Improving a nanobody against an HNH endonuclease

The target is an HNH endonuclease from Bacteroidota, or possibly one domain of it.

Target sequence: MRKGISAKLKQQIALRANFRCEYCLLPDKVSFYNFHIDHIRSLKHGGSSEVDNLAYCCPDCNHFKGTDIGSYTIDDELVRFFNPRIELWKDNFEIINGLILSKTDIAKVTEQIFKFNDVDRVIFRIELIKLGLY

Starting nanobody, with both chains numbered sequentially rather than by an antibody scheme: QVQLVESGGGLVQPGGSLRLSCAASGSVSRFNIMGWYRQAPGEQRESVASMIGRDGIYYADSVKGRFTISRDNAKNTVALQMNSLKPEDTAVYYCHAGGYRISRYSEYWGQGTQVTVSS

Folding the sequences together gives this model.
Amino acid sequence: MRKGISAKLKQQIALRANFRCEYCLLPDKVSFYNFHIDHIRSLKHGGSSEVDNLAYCCPDCNHFKGTDIGSYTIDDELVRFFNPRIELWKDNFEIINGLILSKTDIAKVTEQIFKFNDVDRVIFRIELIKLGLY
Amino acid sequence: QVQLVESGGGLVQPGGSLRLSCAASGSVSRFNIMGWYRQAPGEQRESVASMIGRDGIYYADSVKGRFTISRDNAKNTVALQMNSLKPEDTAVYYCHAGGYRISRYSEYWGQGTQVTVSS
Repeated sequence: MRKGISAKLKQQIALRANFRCEYCLLPDKVSFYNFHIDHIRSLKHGGSSEVDNLAYCCPDCNHFKGTDIGSYTIDDELVRFFNPRIELWKDNFEIINGLILSKTDIAKVTEQIFKFNDVDRVIFRIELIKLGLY
Repeated sequence: QVQLVESGGGLVQPGGSLRLSCAASGSVSRFNIMGWYRQAPGEQRESVASMIGRDGIYYADSVKGRFTISRDNAKNTVALQMNSLKPEDTAVYYCHAGGYRISRYSEYWGQGTQVTVSS
């Protein structure tokens, strides 16, 4: 029988993430909704509940990711999503004026499926930048 | 539909205090951002103080230590306590509310209330 993720472990994962979404870097303090513990490789696809498969995740990114683990490039190549346990965010993404720009194929499929740059998400990040919170 | 109703503006001497209040119609949980902007004649509207989410608070450098923003969820209001007022605080103050949920951001503005600090 498998136990859920303990409160202590959830706190450790949040601290490891510096209390930010590990996909879009949104800080949890600006959200009324609790952040999620995301299975990077989802349970549906055989992912484990070990700390090396867990990420701190905002409600938006959790909603859009669902159980998906990758998508296709414009050239029809299957590419997995960005994995915050093994890849550096700065090597894959760049923030410009509230937009999260993608530097790699992994970043691009992640950005598109997670909808990082939906207009209202960008507008919200621009406001947070003005307030020194993003 | 959301409506923001402001009160508490007026004329005050330098060093004085005012308390601005803004009542928002609708659920308090709809607003990720509630706060105050101000605009002096000939200037751009600037953020003064905001509460964001559960624990986010912003103050402009020019008001830190003098102004305090607070929220009363039971009354669905946000307030700005303004102490040690200076002539440069003279402006129209606007209540601002922003709701963000799953890639949807909406914002609302009050009509503005004049604050005048006469030297």

All structures and effects described here come from a prediction model, and real binding may differ.

The first step is G56I, in the nanobody's CDR2, where the glycine makes a backbone-to-backbone hydrogen bond with target K29. The variant ranks better than the start and becomes the running best. Isoleucine gives up that bond but packs against target K29 and L133, so the gain probably comes from covering nonpolar surface that glycine cannot reach.

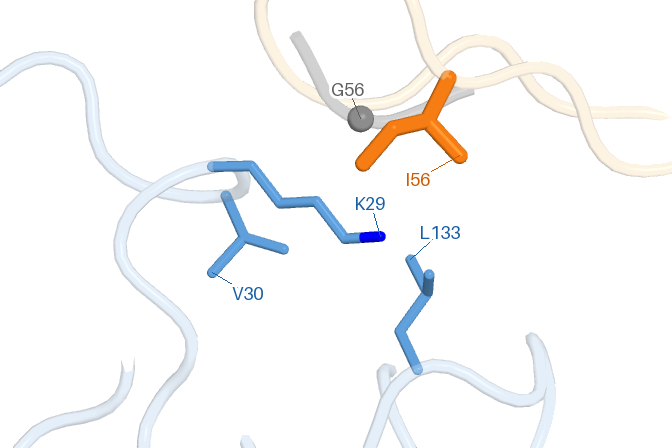
G56I near target K29, V30 and L133, with the old side chain in gray, the new one in orange and target residues in blue. Here and below, any dashes link polar atoms that lie close in one sampled model; the text follows the consensus of the predictions, so the two can differ.

Next, N32S/R104G changes CDR1 and CDR3 together. Nanobody N32 hydrogen-bonds to the backbone of target V30, while R104 only grazes target D120. The pair ranks far worse and is dropped. The model cannot place this variant with confidence, so there are no new contacts to interpret, and either replacement could be responsible.

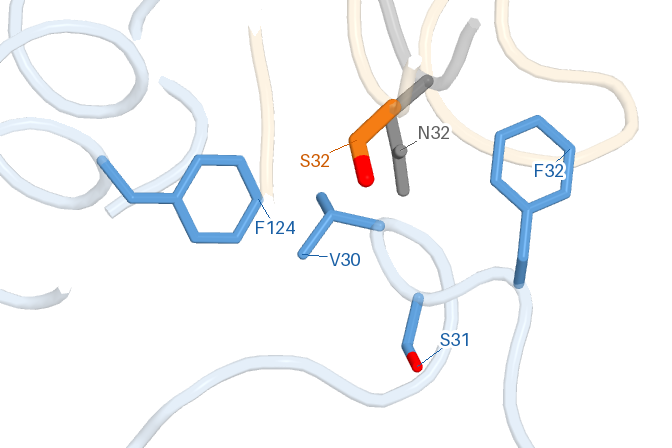
N32S beside target V30, S31, F32 and F124.

S103A alters a CDR3 serine that rests against target F64 and hydrogen-bonds through its backbone to target D60. The ranking hardly moves, and serine stays. Alanine keeps both interactions, which suggests that neither needs the hydroxyl.

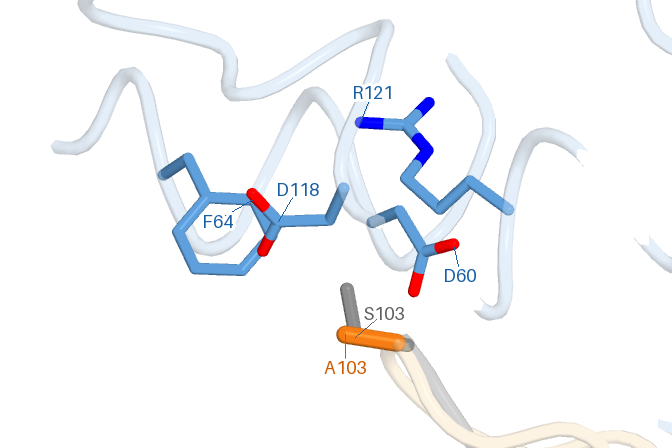
S103A with target D60, F64, D118 and R121.

E107Q acts on a CDR3 glutamate lying close to another negative charge, target E127. This replacement is expected to help, and it joins the running best. Glutamine makes only light contact with target I123 and E127, so the likely benefit is relief from repulsion, obtained with little change in side chain size.

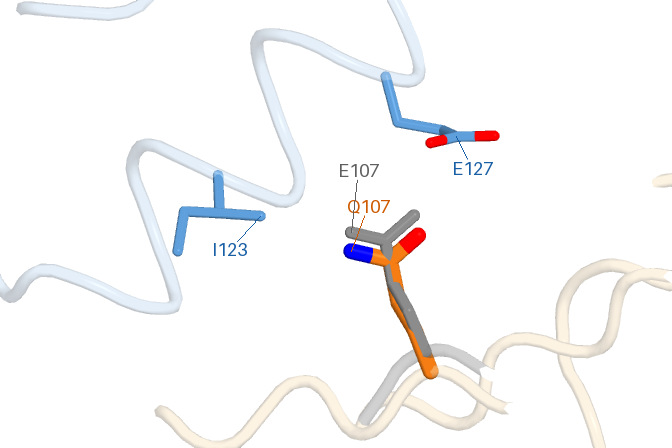
E107Q near target I123 and E127.

Y105T replaces a CDR3 tyrosine that lies across target D120, I123, F124 and E127, with a backbone hydrogen bond to D120. It ranks far worse and is discarded. Threonine keeps the backbone bond but none of the packing. CDR1 gains some contact with target F124, while nanobody Y100 loses its own and S103 loses its bond to target D60. The large ring seems both to cover this helix and to hold the loop in position.

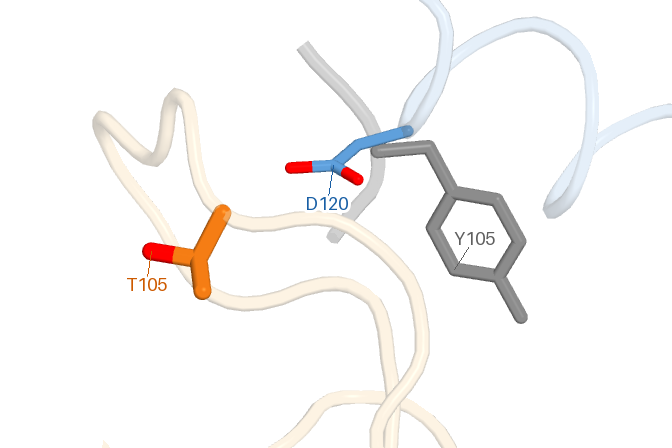
Y105T at target D120, with the old binder laid onto the new pose.

The next step, Y100W, concerns a CDR3 tyrosine that hydrogen-bonds to target D60 and packs against D60, R121 and F124. Tryptophan is expected to hurt, so tyrosine remains. The new ring keeps these interactions and also reaches target D120, so the contacts do not explain the decline. Its greater bulk may simply fit less well.

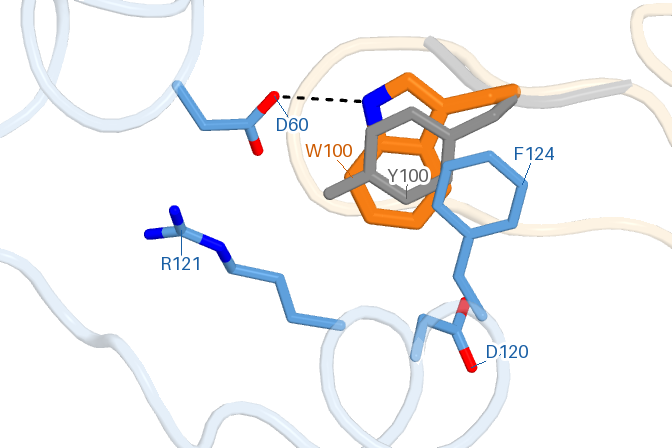
Y100W among target D60, D120, R121 and F124.

S103A is tried again, now with Q107 present. Here the serine hydrogen-bonds to target D118 as well as meeting D60 and F64. The variant ranks about level with the running best and is not adopted. Alanine loses only the D118 bond, which therefore appears to be worth little.

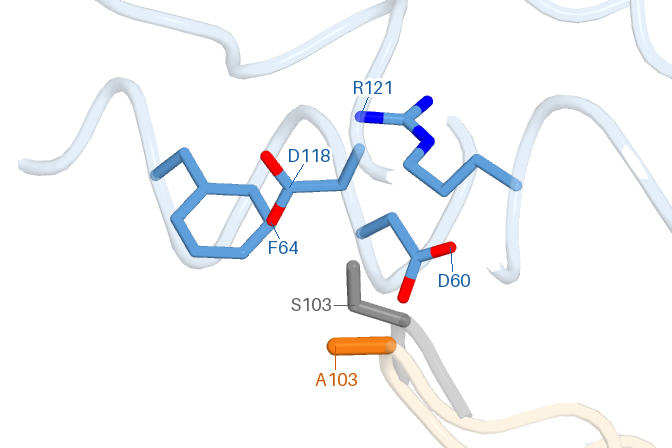
S103A beside target D60, F64, D118 and R121.

S50N/S103G pairs a replacement at that same serine with one in CDR2, where S50 just brushes target L131. No clear change is predicted, and neither is kept. Asparagine packs against L131, while glycine retains the backbone bond to target D60 but loses F64 and D118. A small gain and a small loss could be cancelling, or both replacements could be neutral.

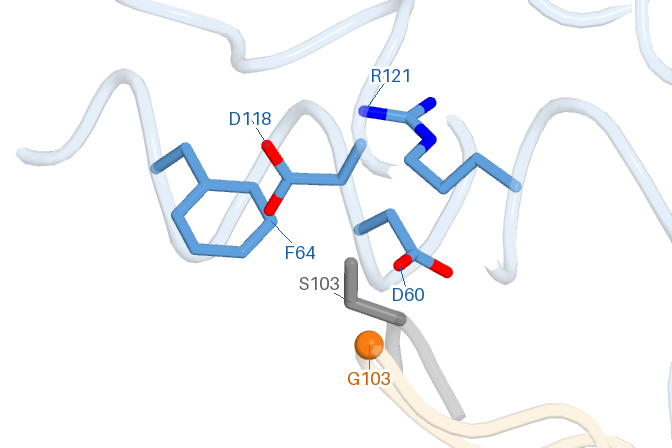
S103G with target D60, F64, D118 and R121.

In F31Y/Y100F, one ring gains a hydroxyl and another loses one. Nanobody F31, in CDR1, makes marginal contact with target F32, and Y100 has its hydrogen bond to target D60. The result ranks far worse and is set aside. No reliable pose emerges. Losing the D60 bond is a plausible cause, but this step cannot separate it from the effect of Y31.

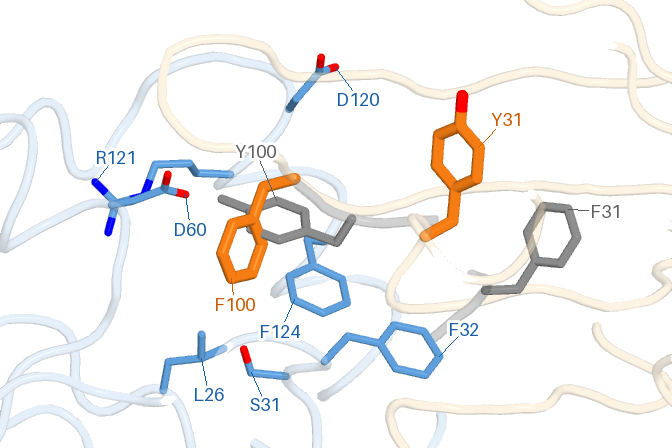
Y100F and F31Y, with target residues including F32, D60, R121 and F124.

I52V shortens a CDR2 side chain that sits against target V30, L131 and L133. The smaller residue ranks better and is carried forward. Valine still packs against V30 and L133 but no longer against L131. The contacts offer no clear reason for the gain, though a smaller hydrophobic group may let the loop settle more comfortably.

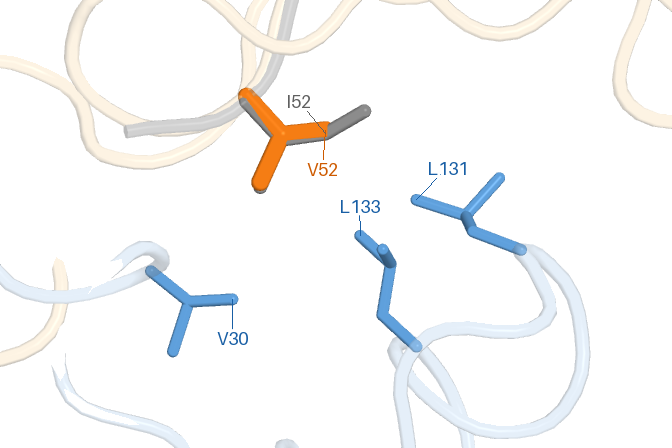
I52V against target V30, L131 and L133.

I102N puts a polar residue in CDR3 where isoleucine leans on target P59 and H63. It is expected to help and enters the running best. Asparagine gives up that packing and only skims target D60, while nanobody Y105 gains packing against target E127. Perhaps the loop sits better without the isoleucine, in which case the benefit is indirect.

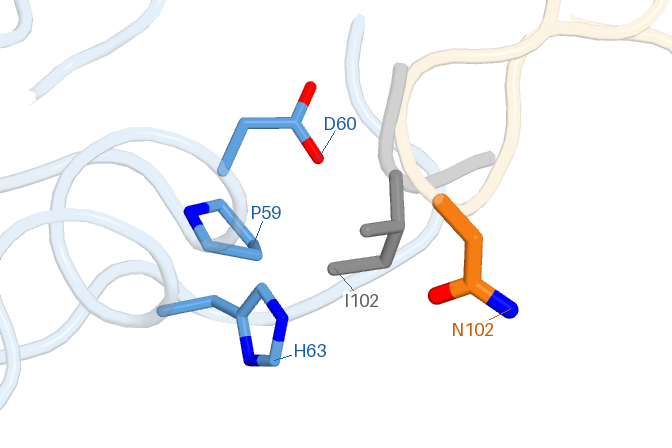
I102N near target P59, D60 and H63.

F31E returns to the CDR1 phenylalanine at the fringe of target F32. With glutamate the design ranks worse, so phenylalanine stays. Contact with F32 is just as faint as before and does not account for the result. The ring might be helping to shape CDR1 itself.

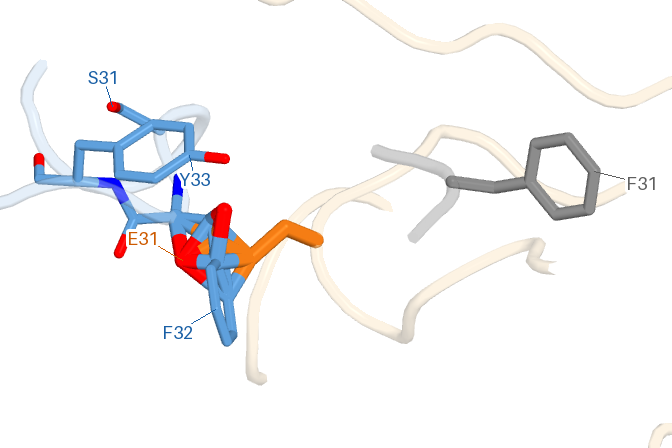
F31E by target S31, F32 and Y33, with the old binder laid onto the new pose.

S50L/S103A follows. In the running best, S50 now packs against target L131, and S103 meets target F64 and R121 while hydrogen-bonding to D60 through both backbone and side chain. The pair ranks better, and both replacements are kept. Leucine packs against L131, and alanine preserves everything except the side chain bond. Elsewhere, nanobody N32 and I33 gain contact with target F124 and R54 bonds to the backbone of target F32, while I33 leaves target L131 and Y105 stops packing against E127. Leucine against leucine is a natural hydrophobic match, and S103A was neutral in earlier designs, but neither is tested alone here, so the credit belongs to the pair.

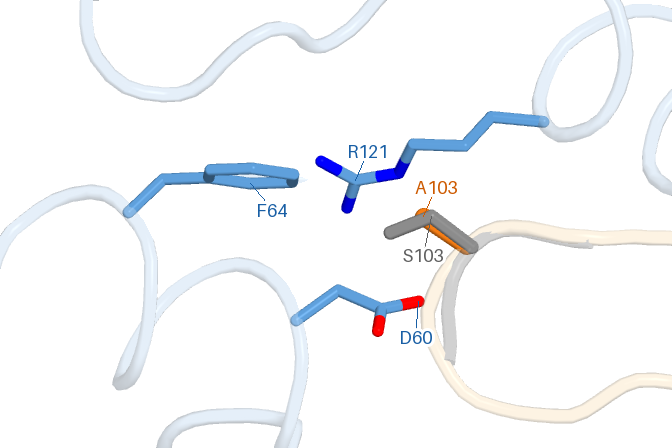
S103A next to target D60, F64 and R121.

I33N changes a CDR1 isoleucine that packs against target F124 and E127. This one is expected to hurt and is not retained. Asparagine scarcely reaches F124, and nanobody H96 and Y105 both lose hydrogen bonds to E127, although CDR2 picks up contacts with target V30 and N34. A nonpolar side chain probably suits the face of F124 and steadies the bonds nearby.

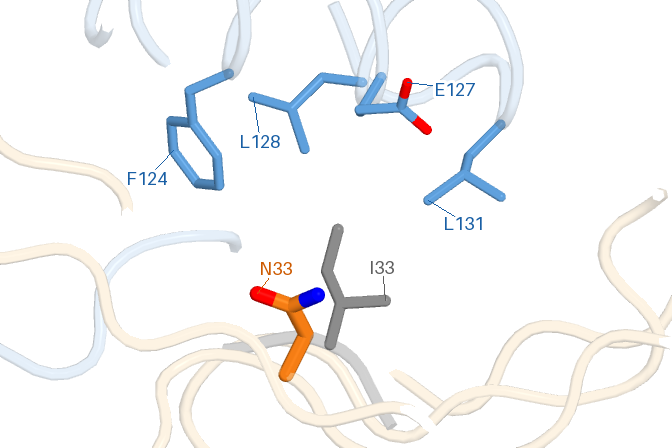
I33N facing target F124, E127, L128 and L131.

Y100W is then tested on the current running best, where the tyrosine still bonds to target D60 and packs against D60, R121 and F124. This time it ranks far worse, and tyrosine again stays. Tryptophan touches target D120, R121 and F124 but loses D60. Nanobody A103 comes away from target D60 and F64, and R101 from target Y33, while Q107 gains contact with target I123 and E127. Both tryptophan variants are consistent with a ring too bulky for the site, which here seems to displace much of CDR3.

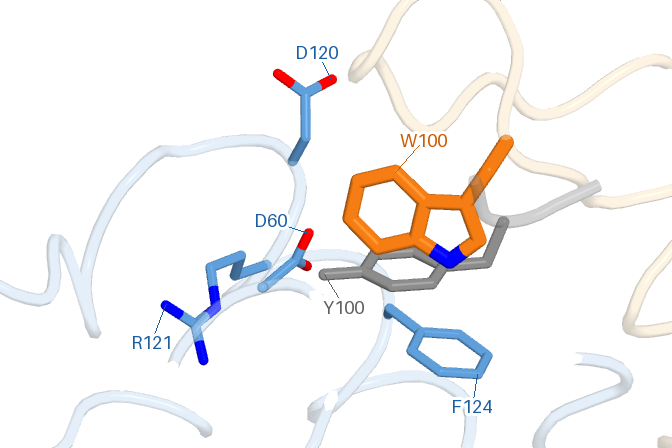
Y100W beside target D60, D120, R121 and F124.

S29A involves a CDR1 serine with no consistent target contact. The ranking is essentially unchanged, and the running best stands. Alanine makes no lasting contact either, as fits a position outside the interface.

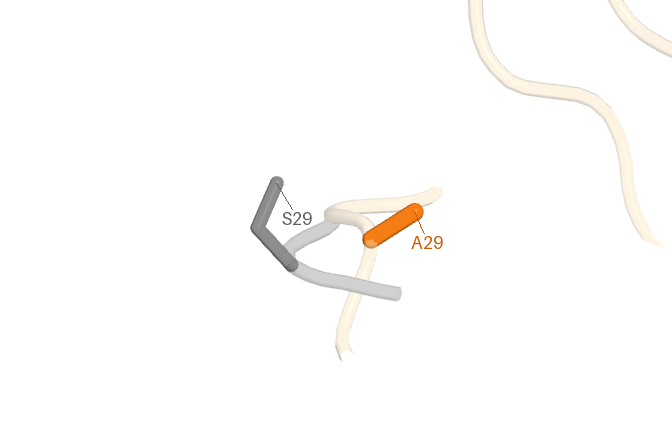
S29A, with no target residue close enough to be drawn.

R30G/Y58R alters CDR1 and CDR2. Nanobody R30 packs against target F32, and Y58 against target L131. Together the replacements rank worse, and both are dropped. Glycine hardly meets F32, while the new arginine hydrogen-bonds to the backbone of L131 and packs against target L133. Nanobody Y105 also regains packing against target E127. Lost cover over F32 or the L131 side chain could explain the decline, but the two cannot be told apart.

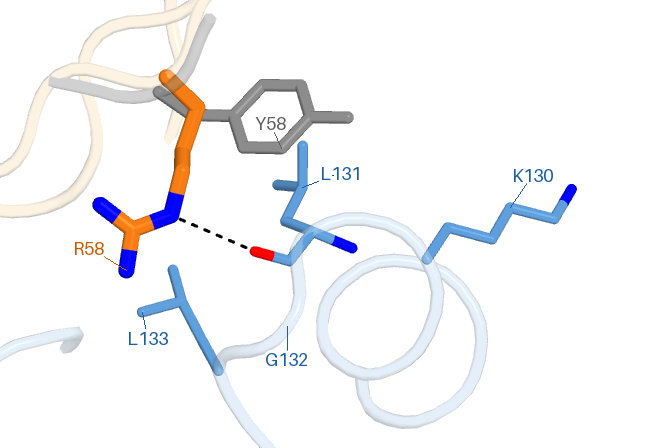
Y58R near target K130, L131, G132 and L133.

R101V replaces a CDR3 arginine that lies against target Y33. The variant ranks far worse and is rejected. Valine finds no stable contact, nanobody Y100 loses its packing against target R121 and F124, and N32 loses its bond to target V30. Only Q107 gains, against target I123. Arginine's long side chain and positive charge suit an aromatic partner, and its removal appears to unsettle neighbouring contacts too.

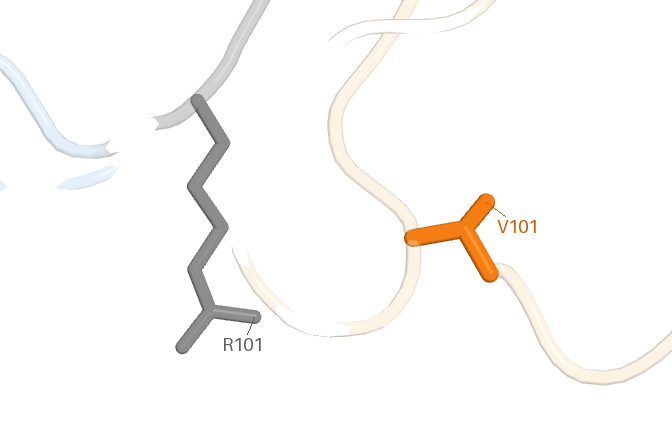
R101V, with the old binder laid onto the new pose and no target residue close enough to be drawn.

The best design overall carries S50L/I52V/G56I/I102N/S103A/E107Q. It ranks far better than the start, and its interface is predicted with confidence.

Final sequence: QVQLVESGGGLVQPGGSLRLSCAASGSVSRFNIMGWYRQAPGEQRESVALMVGRDIIYYADSVKGRFTISRDNAKNTVALQMNSLKPEDTAVYYCHAGGYRNARYSQYWGQGTQVTVSS

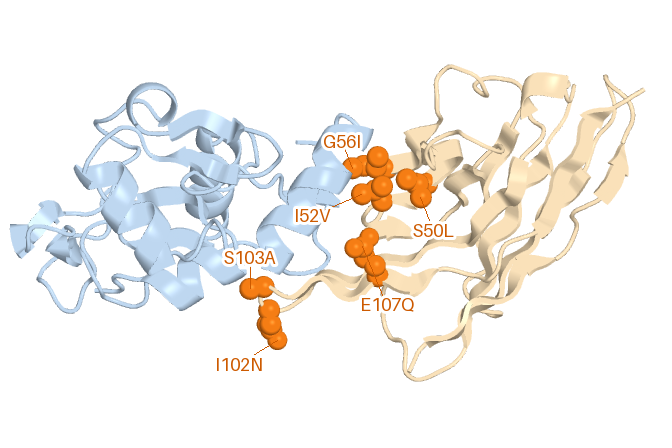
The final complex, with the target in pale blue, the nanobody in pale orange and side chains that differ from the start as orange spheres.

For this target, the predictions favor a CDR3 anchored by two tyrosines: Y100, which bonds to target D60 and packs against R121 and F124, and Y105, which covers target D120, I123 and F124. They also favor R101 against target Y33 and a hydrophobic I33 against target F124. A small residue suffices at nanobody position 103, whose backbone bonds to target D60, and asparagine is preferred to isoleucine at 102. Target E127 takes hydrogen bonds from nanobody Y37, H96 and Y105, and is better matched by a neutral residue than an acidic one at 107.

On the CDR2 side, the predictions favor nonpolar cover for target K29, V30, L131 and L133, supplied by L50, V52, I56 and Y58, with the size suited to each position. The nanobody replacements to avoid are tryptophan at 100, short side chains at 101 or 105, asparagine at 33 and glutamate at 31. Nanobody R30, N32, Y58 and R104 are safest left alone, although the evidence for them comes only from paired replacements.